# Tuning a nanobody against a Bacteroidota toxin

The target is a toxin from Bacteroidota.

Target sequence: MATKDEVESFLAELHAKLKIRDVIYKPRGKNQQTLLDLEITSLQRTKEIESLTVSDYSEGPLDEILDKGTDMWVFGINIKGKEVYIKLSKGIPDGPVICHSFHVAEHKMKYPFKK

Starting nanobody, numbered sequentially along the chain: QVQLQESGGGLVQAGGSLRLSCAASGTIFNVLLSGWYRQAPGKQREWVAGIDFTGEIDYADFVKGRFTISRDNAKNTVFLQMNSLKPEDTAVYYCNREFFSGDGIIDPWGKGTQVTVSS

Predicted starting complex, target first:
Amino acid sequence: MATKDEVESFLAELHAKLKIRDVIYKPRGKNQQTLLDLEITSLQRTKEIESLTVSDYSEGPLDEILDKGTDMWVFGINIKGKEVYIKLSKGIPDGPVICHSFHVAEHKMKYPFKK
Amino acid sequence: QVQLQESGGGLVQAGGSLRLSCAASGTIFNVLLSGWYRQAPGKQREWVAGIDFTGEIDYADFVKGRFTISRDNAKNTVFLQMNSLKPEDTAVYYCNREFFSGDGIIDPWGKGTQVTVSS
């Protein structure tokens, strides 16, 4: 569980990277099927990520066993009435943000900093 | 502009194989993600397989072990090798690829290629 300040720091870095780099999307079936089901483009998906705030934070950083040192951050947003699970990592220094998950949530999410 | 062209579809008996190709033409862009999709009559289009620019691959469960996605970056082409075909694989197969253009992402679709698997 991150503090509010840690989430704000992650989002500041995310937003700074997004001004000069695109997002890399992993080829996960749930991610791509979600774009089809919600009828949104990849550009619209990127704009949703650009708009994330502390209130959207759900969980993280998560340490992935296979990618030691790679912190995963989980956010949730509503798109067209569906709760969407988003998992991001900062990527390498000076590299793009990596979106590991972008799909309809399979379980109700919790938002520690949502008022 | 970038145009996508699928080829390699056709009629095949159950248990047979086909290899689909999706060639990109037009202005050269960074390819971020390539995928195959299919749509059977009266059904929603569904994702089949994807490959990203690093070579990472994923498959829909209903094709795992039977289909293989691959690419040839020099020819801007992505392939789908389809083995052990079943009648339920009958669909129009579409290619969709994401390109970075500097002004944002474009994600065009191909026109599709028909695959028909007879029982």
């Amino acid at each position: 569980m991150a503090t509010k300040d840690e989430v704000e720091s992650f989002l500041a870095e995310l937003h700074a990277k997004l001004k000069i780099r695109d997002v890399i999307y992993k080829p996960r079936g749930k991610n791509q099927q979600t774009l089809l089901d919600l009828e949104i483009t990849s550009l619209q998906r990127t704009k949703e990520i650009e708009s994330l705030t502390v209130s959207d934070y759900s969980e993280g950083p998560l340490d992935e066993i296979l990618d030691k040192g790679t912190d995963m951050w989980v956010f949730g947003i509503n798109i067209k009435g569906k709760e969407v699970y988003i998992k991001l990592s900062k990527g390498i220094p000076d590299g793009p943000v990596i979106c590991h998950s972008f799909h309809v949530a399979e379980h109700k999410m919790k938002y520690p900093f949502k008022k | 502009q970038v145009q996508l062209q699928e080829s390699g579809g056709g009629l095949v008996q159950a248990g047979g194989s086909l290899r689909l190709s999706c060639a990109a033409s037009g202005t050269i862009f960074n390819v971020l993600l390539s995928g195959w999709y299919r749509q059977a009559p009266g059904k929603q289009r569904e994702w089949v397989a994807g490959i990203d620019f690093t070579g990472e691959i994923d498959y829909a469960d209903f094709v795992k072990g039977r289909f293989t996605i691959s690419r040839d970056n020099a020819k801007n082409t992505v392939f789908l090798q389809m083995n052990s075909l079943k009648p339920e694989d009958t669909a129009v197969y579409y290619c969709n690829r994401e390109f970075f253009s500097g002004d944002g992402i474009i994600d065009p679709w191909g026109k599709g290629t028909q695959v028909t698997v007879s029982s």

All structures and changes in binding described here were predicted, not measured.

## CDR1 and CDR2 at the target's loop

The first mutant carried Asn30Arg and Val31Thr in CDR1, and in the predictions it looked like a better binder than the starting design. Neither original residue had made steady contact with the target. Arg30 formed a salt bridge with the target's Asp22, while Thr31 still had no steady partner, and the binder's Glu56 lost its salt bridge to the target's Arg28. The new charge pair was the likeliest source of the gain, though the substitutions were not separated. Both were carried forward.

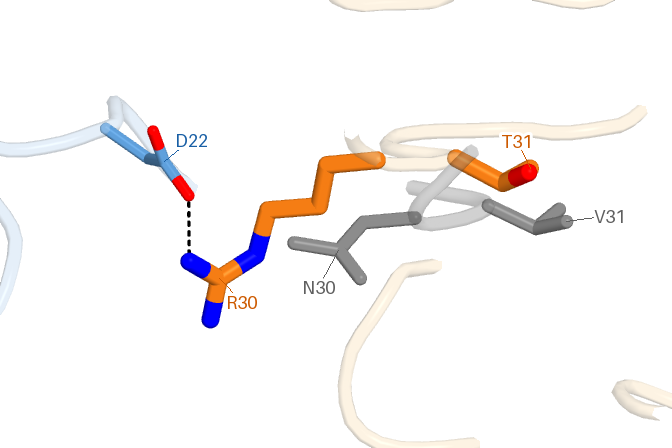
Asn30Arg and Val31Thr near the target's Asp22, with old side chains in gray, new ones in orange and target residues in blue. Here and below, any dashes link polar atoms that lie close in one sampled model; some don't hold up in repeat predictions, and the text doesn't count them.

Next came Asp52Asn in CDR2, predicted to stabilize binding relative to the best design so far. Aspartate had rested against the target's Pro27, whereas asparagine hydrogen-bonded to the backbone of the target's Tyr25. The two are nearly the same shape, but asparagine is neutral and can donate a hydrogen bond, which probably suited this stretch of backbone. The binder's Asp107 also gained a hydrogen bond to the target's Ser42. Asn52 was kept.

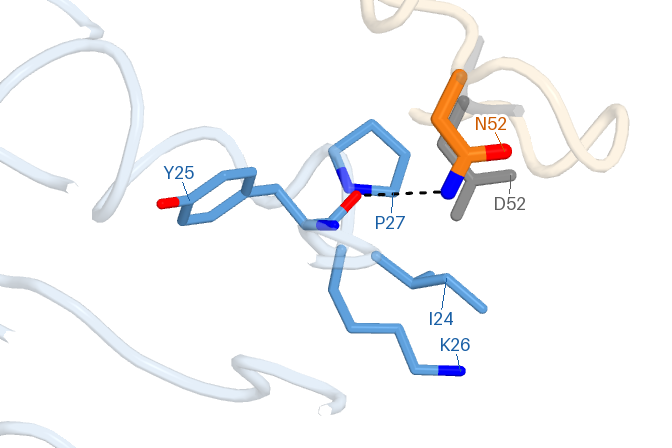
Asp52Asn beside target residues Ile24 to Pro27.

## The CDR2 and CDR3 contacts

With Asp58Ser in CDR2 and Asp107Gly in CDR3, the binder was expected to bind less avidly than the best design so far. Ser58 stayed against the target's Pro27 and added a hydrogen bond to its backbone. Glycine, however, gave up everything Asp107 had done: contact with the target's Thr41 and Ser42, and hydrogen bonding to the latter. The binder's Ile105 also slipped away from the target's Ser42 and Leu43. These CDR3 losses seemed the likelier cause, and neither substitution was kept.

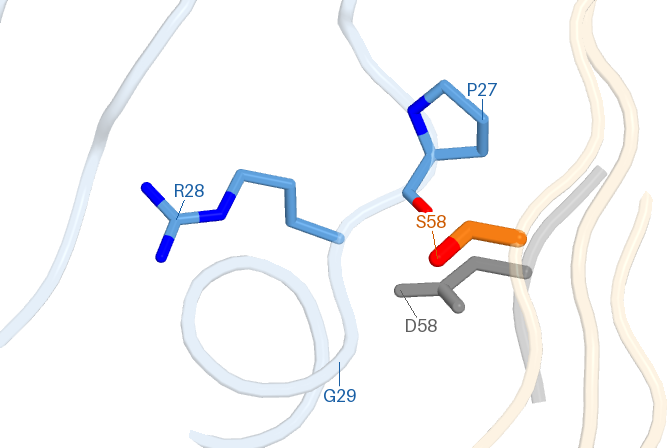
Asp58Ser with the target's Pro27, Arg28 and Gly29.

The Asn52Leu mutant engaged the target far less strongly, by prediction, than the best design so far. Leucine touched the target's Ile24, but its hydrocarbon side chain could not hydrogen-bond to the Tyr25 backbone. The binder's Leu32 and Ile105 lost contacts too. Hydrophobic contact was apparently a poor replacement for the polar bond, and Asn52 stayed.

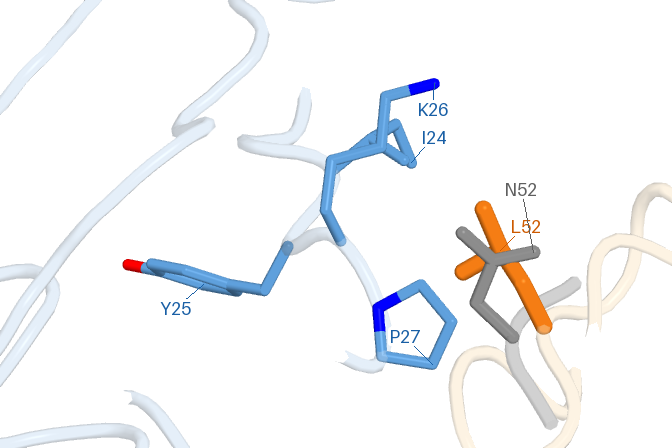
Asn52Leu alongside the target's Ile24, Tyr25, Lys26 and Pro27.

Judged against the best design so far, Phe99Val and Ile105Leu in CDR3 conferred improved predicted binding. Position 99 made no steady contact before or after. Leu105 lay against the target's Ser42 and Leu43, as isoleucine had, but no longer reached Thr46, and the binder's Glu98 lost its hydrogen bond to Ser42.

The gains appeared in CDR1, where Arg30 settled against the target's Asp22, and Leu32 and Leu33 against its Tyr25. The altered CDR3 may have let the neighboring loop sit better, but neither substitution could be credited alone. Both joined the best design so far.

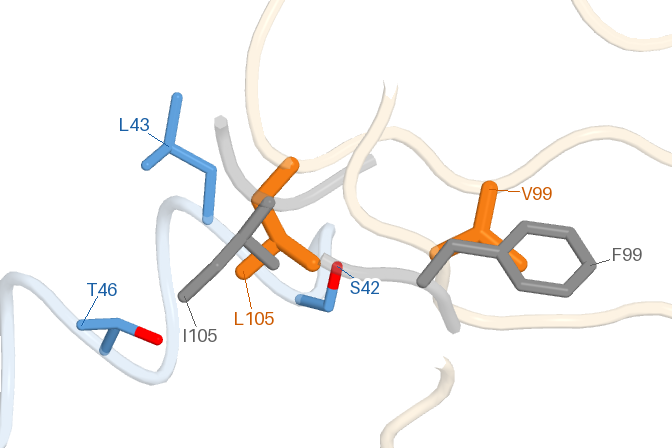
Ile105Leu and Phe99Val, shown with the target's Ser42, Leu43 and Thr46.

For Asn52Asp with Asp58Glu, the computed verdict was strongly destabilizing for binding. Glu58 touched the target's Pro27 just as aspartate had. Asp52 returned to that proline and gave up the Tyr25 backbone bond, while the recently gained CDR1 contacts disappeared. Since this undid an earlier favorable substitution, position 52 was the main suspect. The pair was dropped.

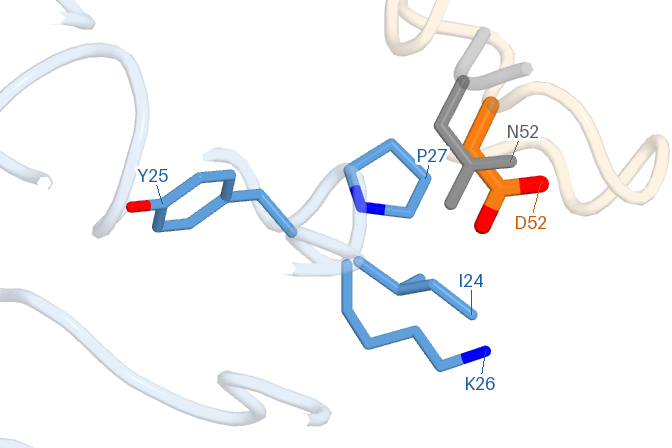
Asn52Asp next to target residues Ile24 to Pro27.

The binder with Asp107Ile was predicted to bind much less avidly than the best design so far. Isoleucine still touched the target's Ser42, but the hydrogen bonds and the Thr41 contact were gone. The binder's Leu105 also left the target's Leu43, and both CDR1 leucines left its Tyr25. Filling the space was evidently not enough beside these polar residues, so Asp107 remained.

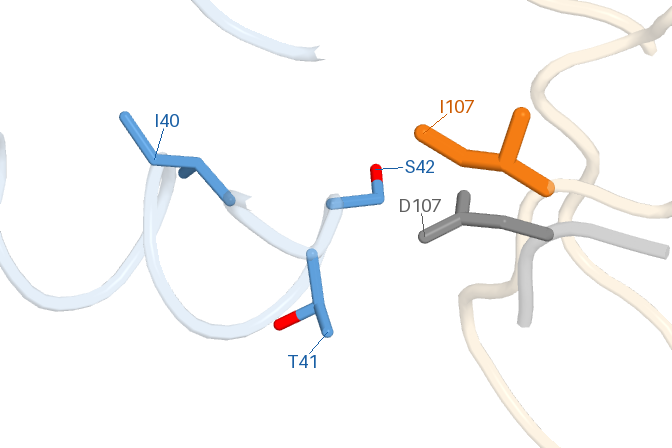
Asp107Ile with the target's Ile40, Thr41 and Ser42.

A mutant combining Glu56Asp in CDR2 with Ile106Tyr in CDR3 engaged the target about as strongly as the best design so far, according to the prediction. The shorter Asp56 lay less closely along the target's Lys26, but preserved the salt bridge to it and the contact with Pro27. Position 106 only grazed the target's Ser42 with either side chain. With the charge pair intact, little had changed, and neither substitution was adopted.

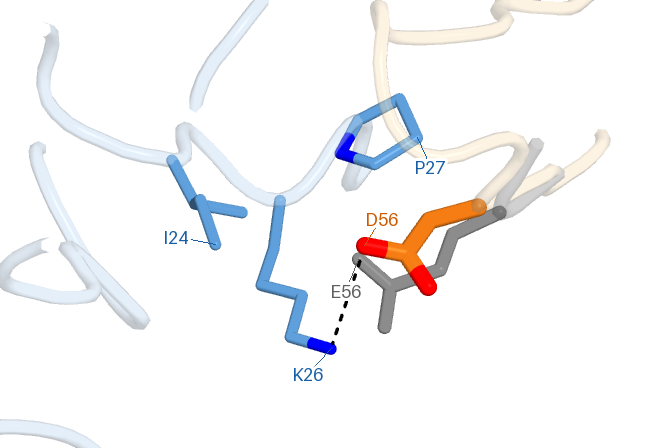
Glu56Asp near the target's Ile24, Lys26 and Pro27.

Compared with the best design so far, Asn52Glu and Asp107Tyr sharply diminished predicted binding. The mutant could not be placed reliably on the target, so its contacts were unknown. Both substitutions replaced hydrogen-bonding residues with larger ones, plausibly disturbing the holds on the target's Tyr25 and Ser42 at once. Both were discarded.

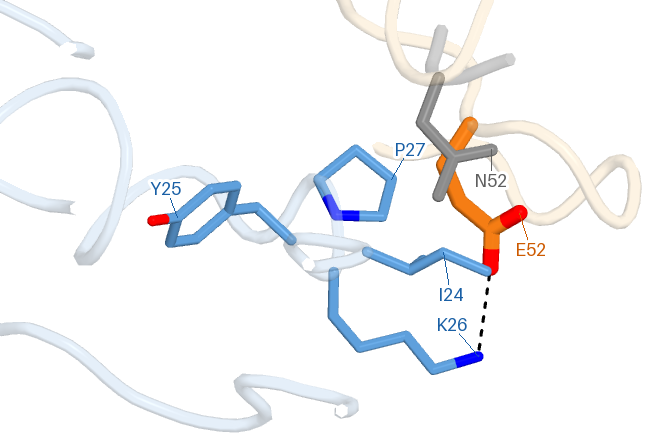
Asn52Glu shown with target residues Ile24 to Pro27.

## Around the target's Asp22, Ser42 and Arg45

The Arg30Met mutant in CDR1 looked like a worse binder in the modelling than the best design so far. Methionine, long and flexible like arginine, still lay against the target's Asp22, but had no charge to form the salt bridge. The binder's Leu32, Leu33 and Phe53 also lost contacts along that target loop. This single substitution suggested that the positive charge mattered beyond simple reach, and Arg30 stayed.

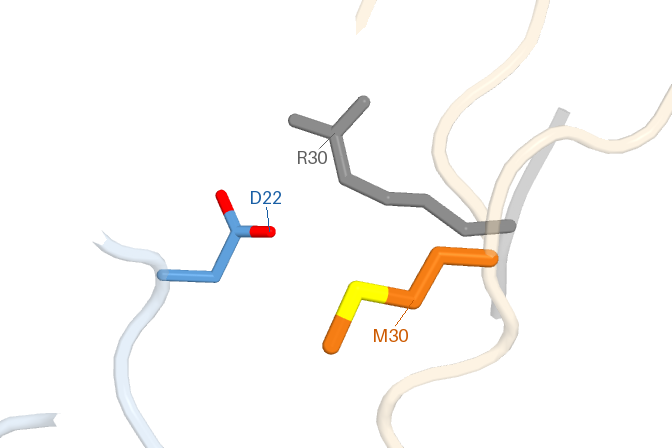
Arg30Met beside the target's Asp22.

Asp107Ser in CDR3 was computed to destabilize binding. Serine can hydrogen-bond, but here it only brushed the target's Thr41 and Ser42, and the CDR1 leucines again left the target's Tyr25. New hydrogen bonds from the binder's Tyr37 and Glu98 to the target's Gln32 did not compensate. Taken with the glycine and isoleucine mutants, this suggested that the site needed both aspartate's reach and its hydrogen-bond acceptors. Serine was not kept.

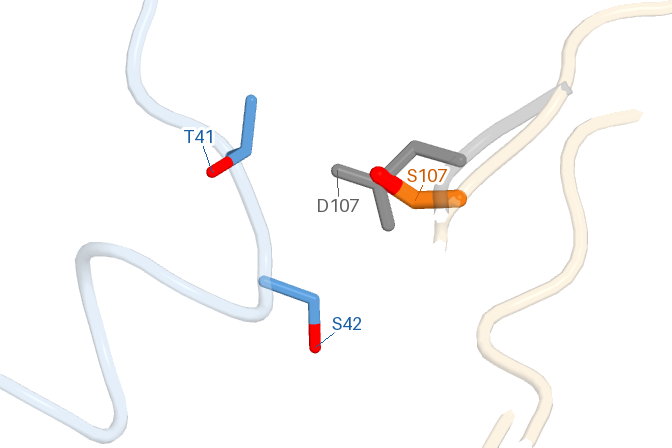
Asp107Ser with the target's Thr41 and Ser42.

The binder carrying Arg30Met together with Glu98Arg in CDR3 was expected to bind far less avidly than the best design so far. No dependable bound arrangement emerged. Glu98 had touched the target's Ser42 and formed a salt bridge with the target's Arg45, so arginine would put like charges together. Because Arg30Met alone had been milder, the charge reversal probably deepened the loss. The mutant was set aside.

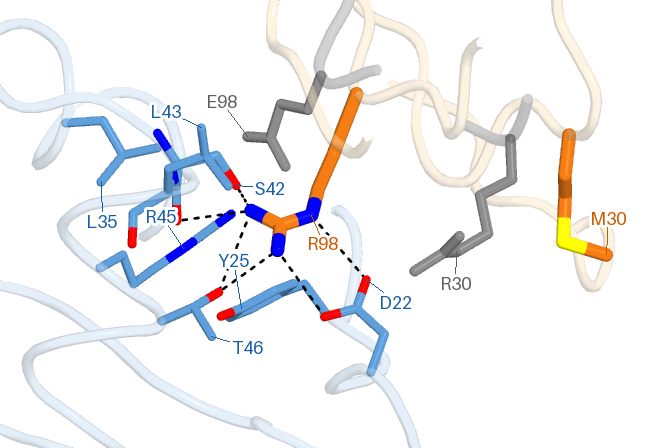
Glu98Arg and Arg30Met with target residues including Asp22, Ser42 and Arg45.

With Leu32Arg and Leu33Arg in CDR1, the modelled binder engaged the target much less strongly than the best design so far. Arg32 stayed against the target's Tyr25 and gained a salt bridge to Asp22 and a hydrogen bond to Thr46. Arg33 left the target's Tyr25 and Pro27 for Gln32 and Ser42, coming close to the target's positively charged Arg45. Repulsion and lost hydrophobic contact probably outweighed the new polar bonds, although the arginines were not tried separately. Both leucines were retained.

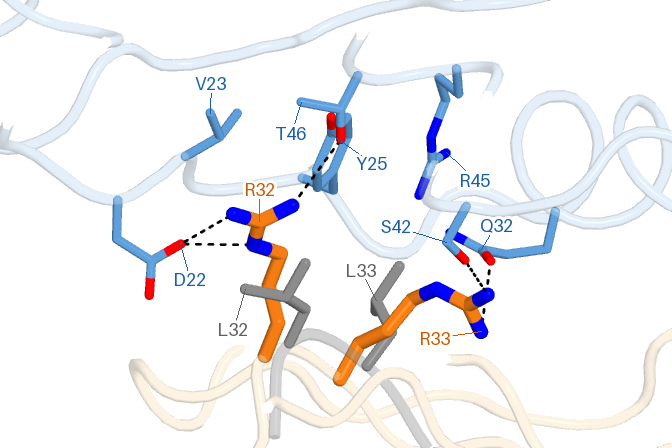
Leu32Arg and Leu33Arg among target residues including Asp22, Tyr25, Ser42 and Arg45.

## The surface around the target's Pro27

Set against the best design so far, Gly50Lys in CDR2 greatly reduced predicted binding. Glycine had only skimmed the target's Pro27, and the lysine mutant yielded no trustworthy placement. A long, positive side chain may have lacked room here, or been unwelcome near the target's Lys26 and Arg28. Gly50 was left in place.

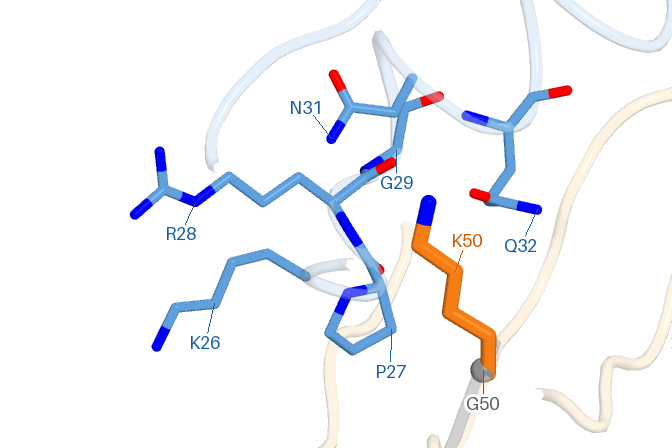
Gly50Lys, laid onto the earlier design's pose, with target residues including Lys26, Pro27 and Arg28.

The mutant with Leu33Phe in CDR1 and Leu105Asn in CDR3 looked, computationally, like a worse binder than the best design so far. Phe33 kept the target's Pro27 but exchanged Tyr25 for Gln32, and the binder's Leu32 lost Tyr25 as well. Asn105 touched the target's Leu43 but no longer Ser42. Either the bulkier ring or the polar amide beside a leucine could have spoiled the fit. Neither was carried forward.

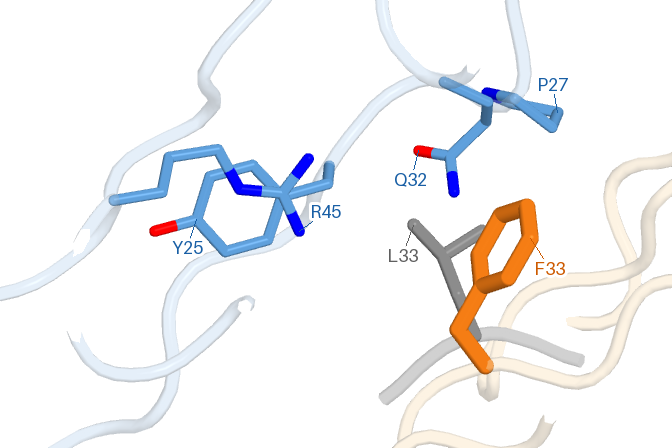
Leu33Phe with the target's Tyr25, Pro27, Gln32 and Arg45.

The predicted verdict on Asn52Gly was a large destabilization of binding. With no side chain, position 52 lost its bond to the target's Tyr25 backbone and made only glancing contact with Pro27. The CDR1 leucines came off Tyr25 too. Aspartate, leucine and glycine had all lacked this bond, suggesting that asparagine's amide helped anchor the loop. Asn52 was retained.

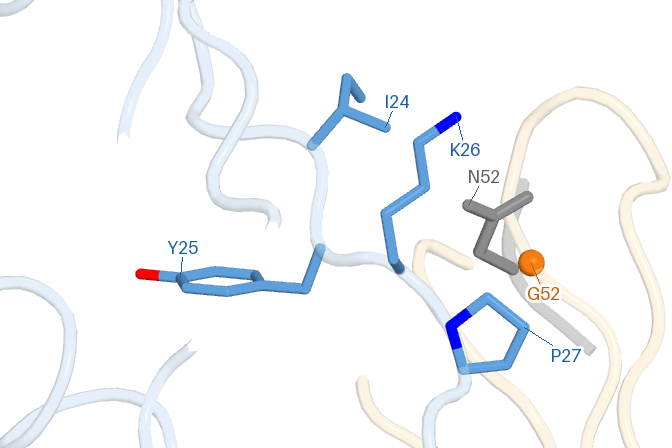
Asn52Gly beside target residues Ile24 to Pro27.

The binder with Phe53Tyr and Asp58His in CDR2 was predicted to bind less avidly than the best design so far. Tyr53 rested on the target's Ile24 as phenylalanine had, and His58 added Arg28 to its Pro27 contact. The local contacts thus did not explain the decline, though the CDR1 leucines once more lost the target's Tyr25. The pair was not adopted.

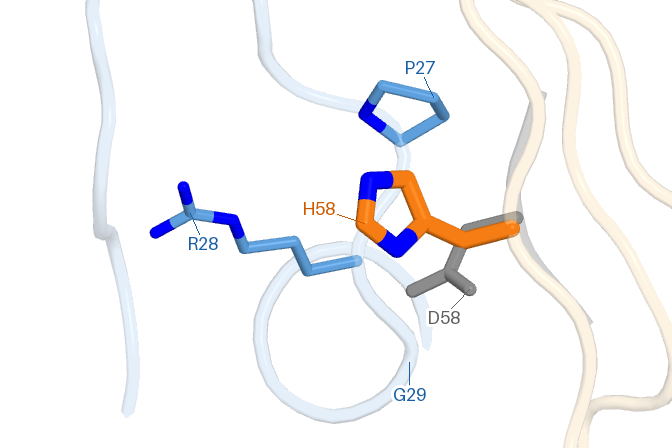
Asp58His near the target's Pro27, Arg28 and Gly29.

Asp58Gly on its own gave a mutant that, in the model, engaged the target about as strongly as the best design so far. Glycine hardly reached the target's Pro27, but the binder's framework residue Trp47 moved into contact with it. The aspartate side chain therefore seemed dispensable, though with no gain from removing it, Asp58 stayed.

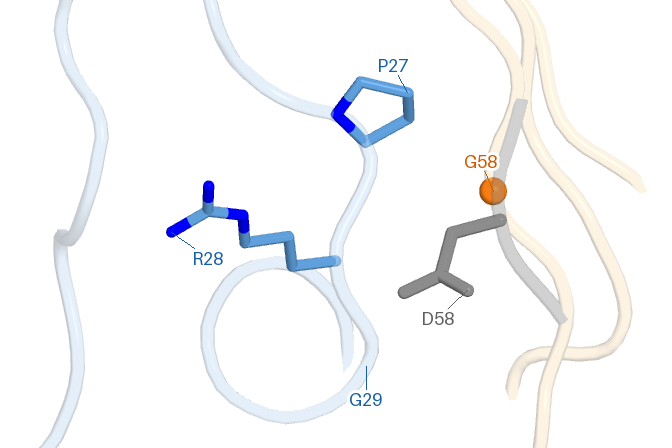
Asp58Gly with the target's Pro27, Arg28 and Gly29.

## The whole interface

The best design overall carried Asn30Arg, Val31Thr, Asp52Asn, Phe99Val and Ile105Leu. It was predicted to bind far better than the starting nanobody, with a confidently modelled interface.

Final sequence: QVQLQESGGGLVQAGGSLRLSCAASGTIFRTLLSGWYRQAPGKQREWVAGINFTGEIDYADFVKGRFTISRDNAKNTVFLQMNSLKPEDTAVYYCNREVFSGDGLIDPWGKGTQVTVSS

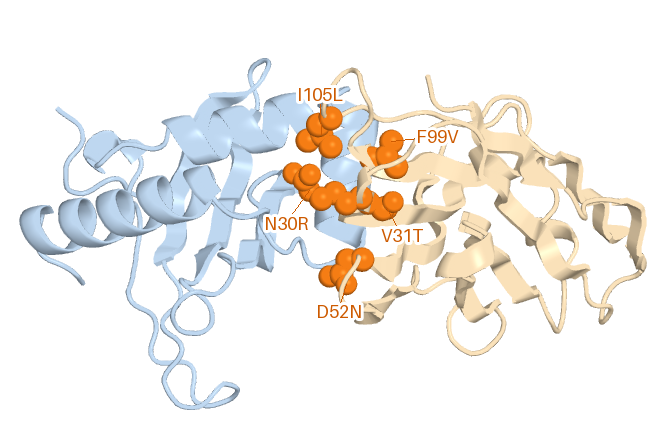
The final complex, with the target in pale blue, the binder in pale orange and side chains that differ from the start as orange spheres.

Along the target's loop, the predictions favored a binder with arginine at 30 to pair with Asp22, asparagine at 52 to bond to the Tyr25 backbone, and leucines at 32 and 33 to cover Tyr25. Either acidic residue at binder position 56 appeared to serve the target's Lys26. On the helical side, they favored the binder's Asp107 and Leu105 around the target's Thr41, Ser42 and Leu43, and its Glu98 opposite the target's Arg45. The framework residues Tyr37, Arg45, Trp47 and Trp109 also contacted the target, but were never varied.

The predictions argued against replacing the binder's Asn52 or Asp107, adding lysine at 50, or bringing positive charge near the target's Arg45. They were more forgiving at binder position 106 and of glycine at 58. Overall, they favored matched charges and well-placed hydrogen bonds that left the hydrophobic contact with the target's Tyr25 intact.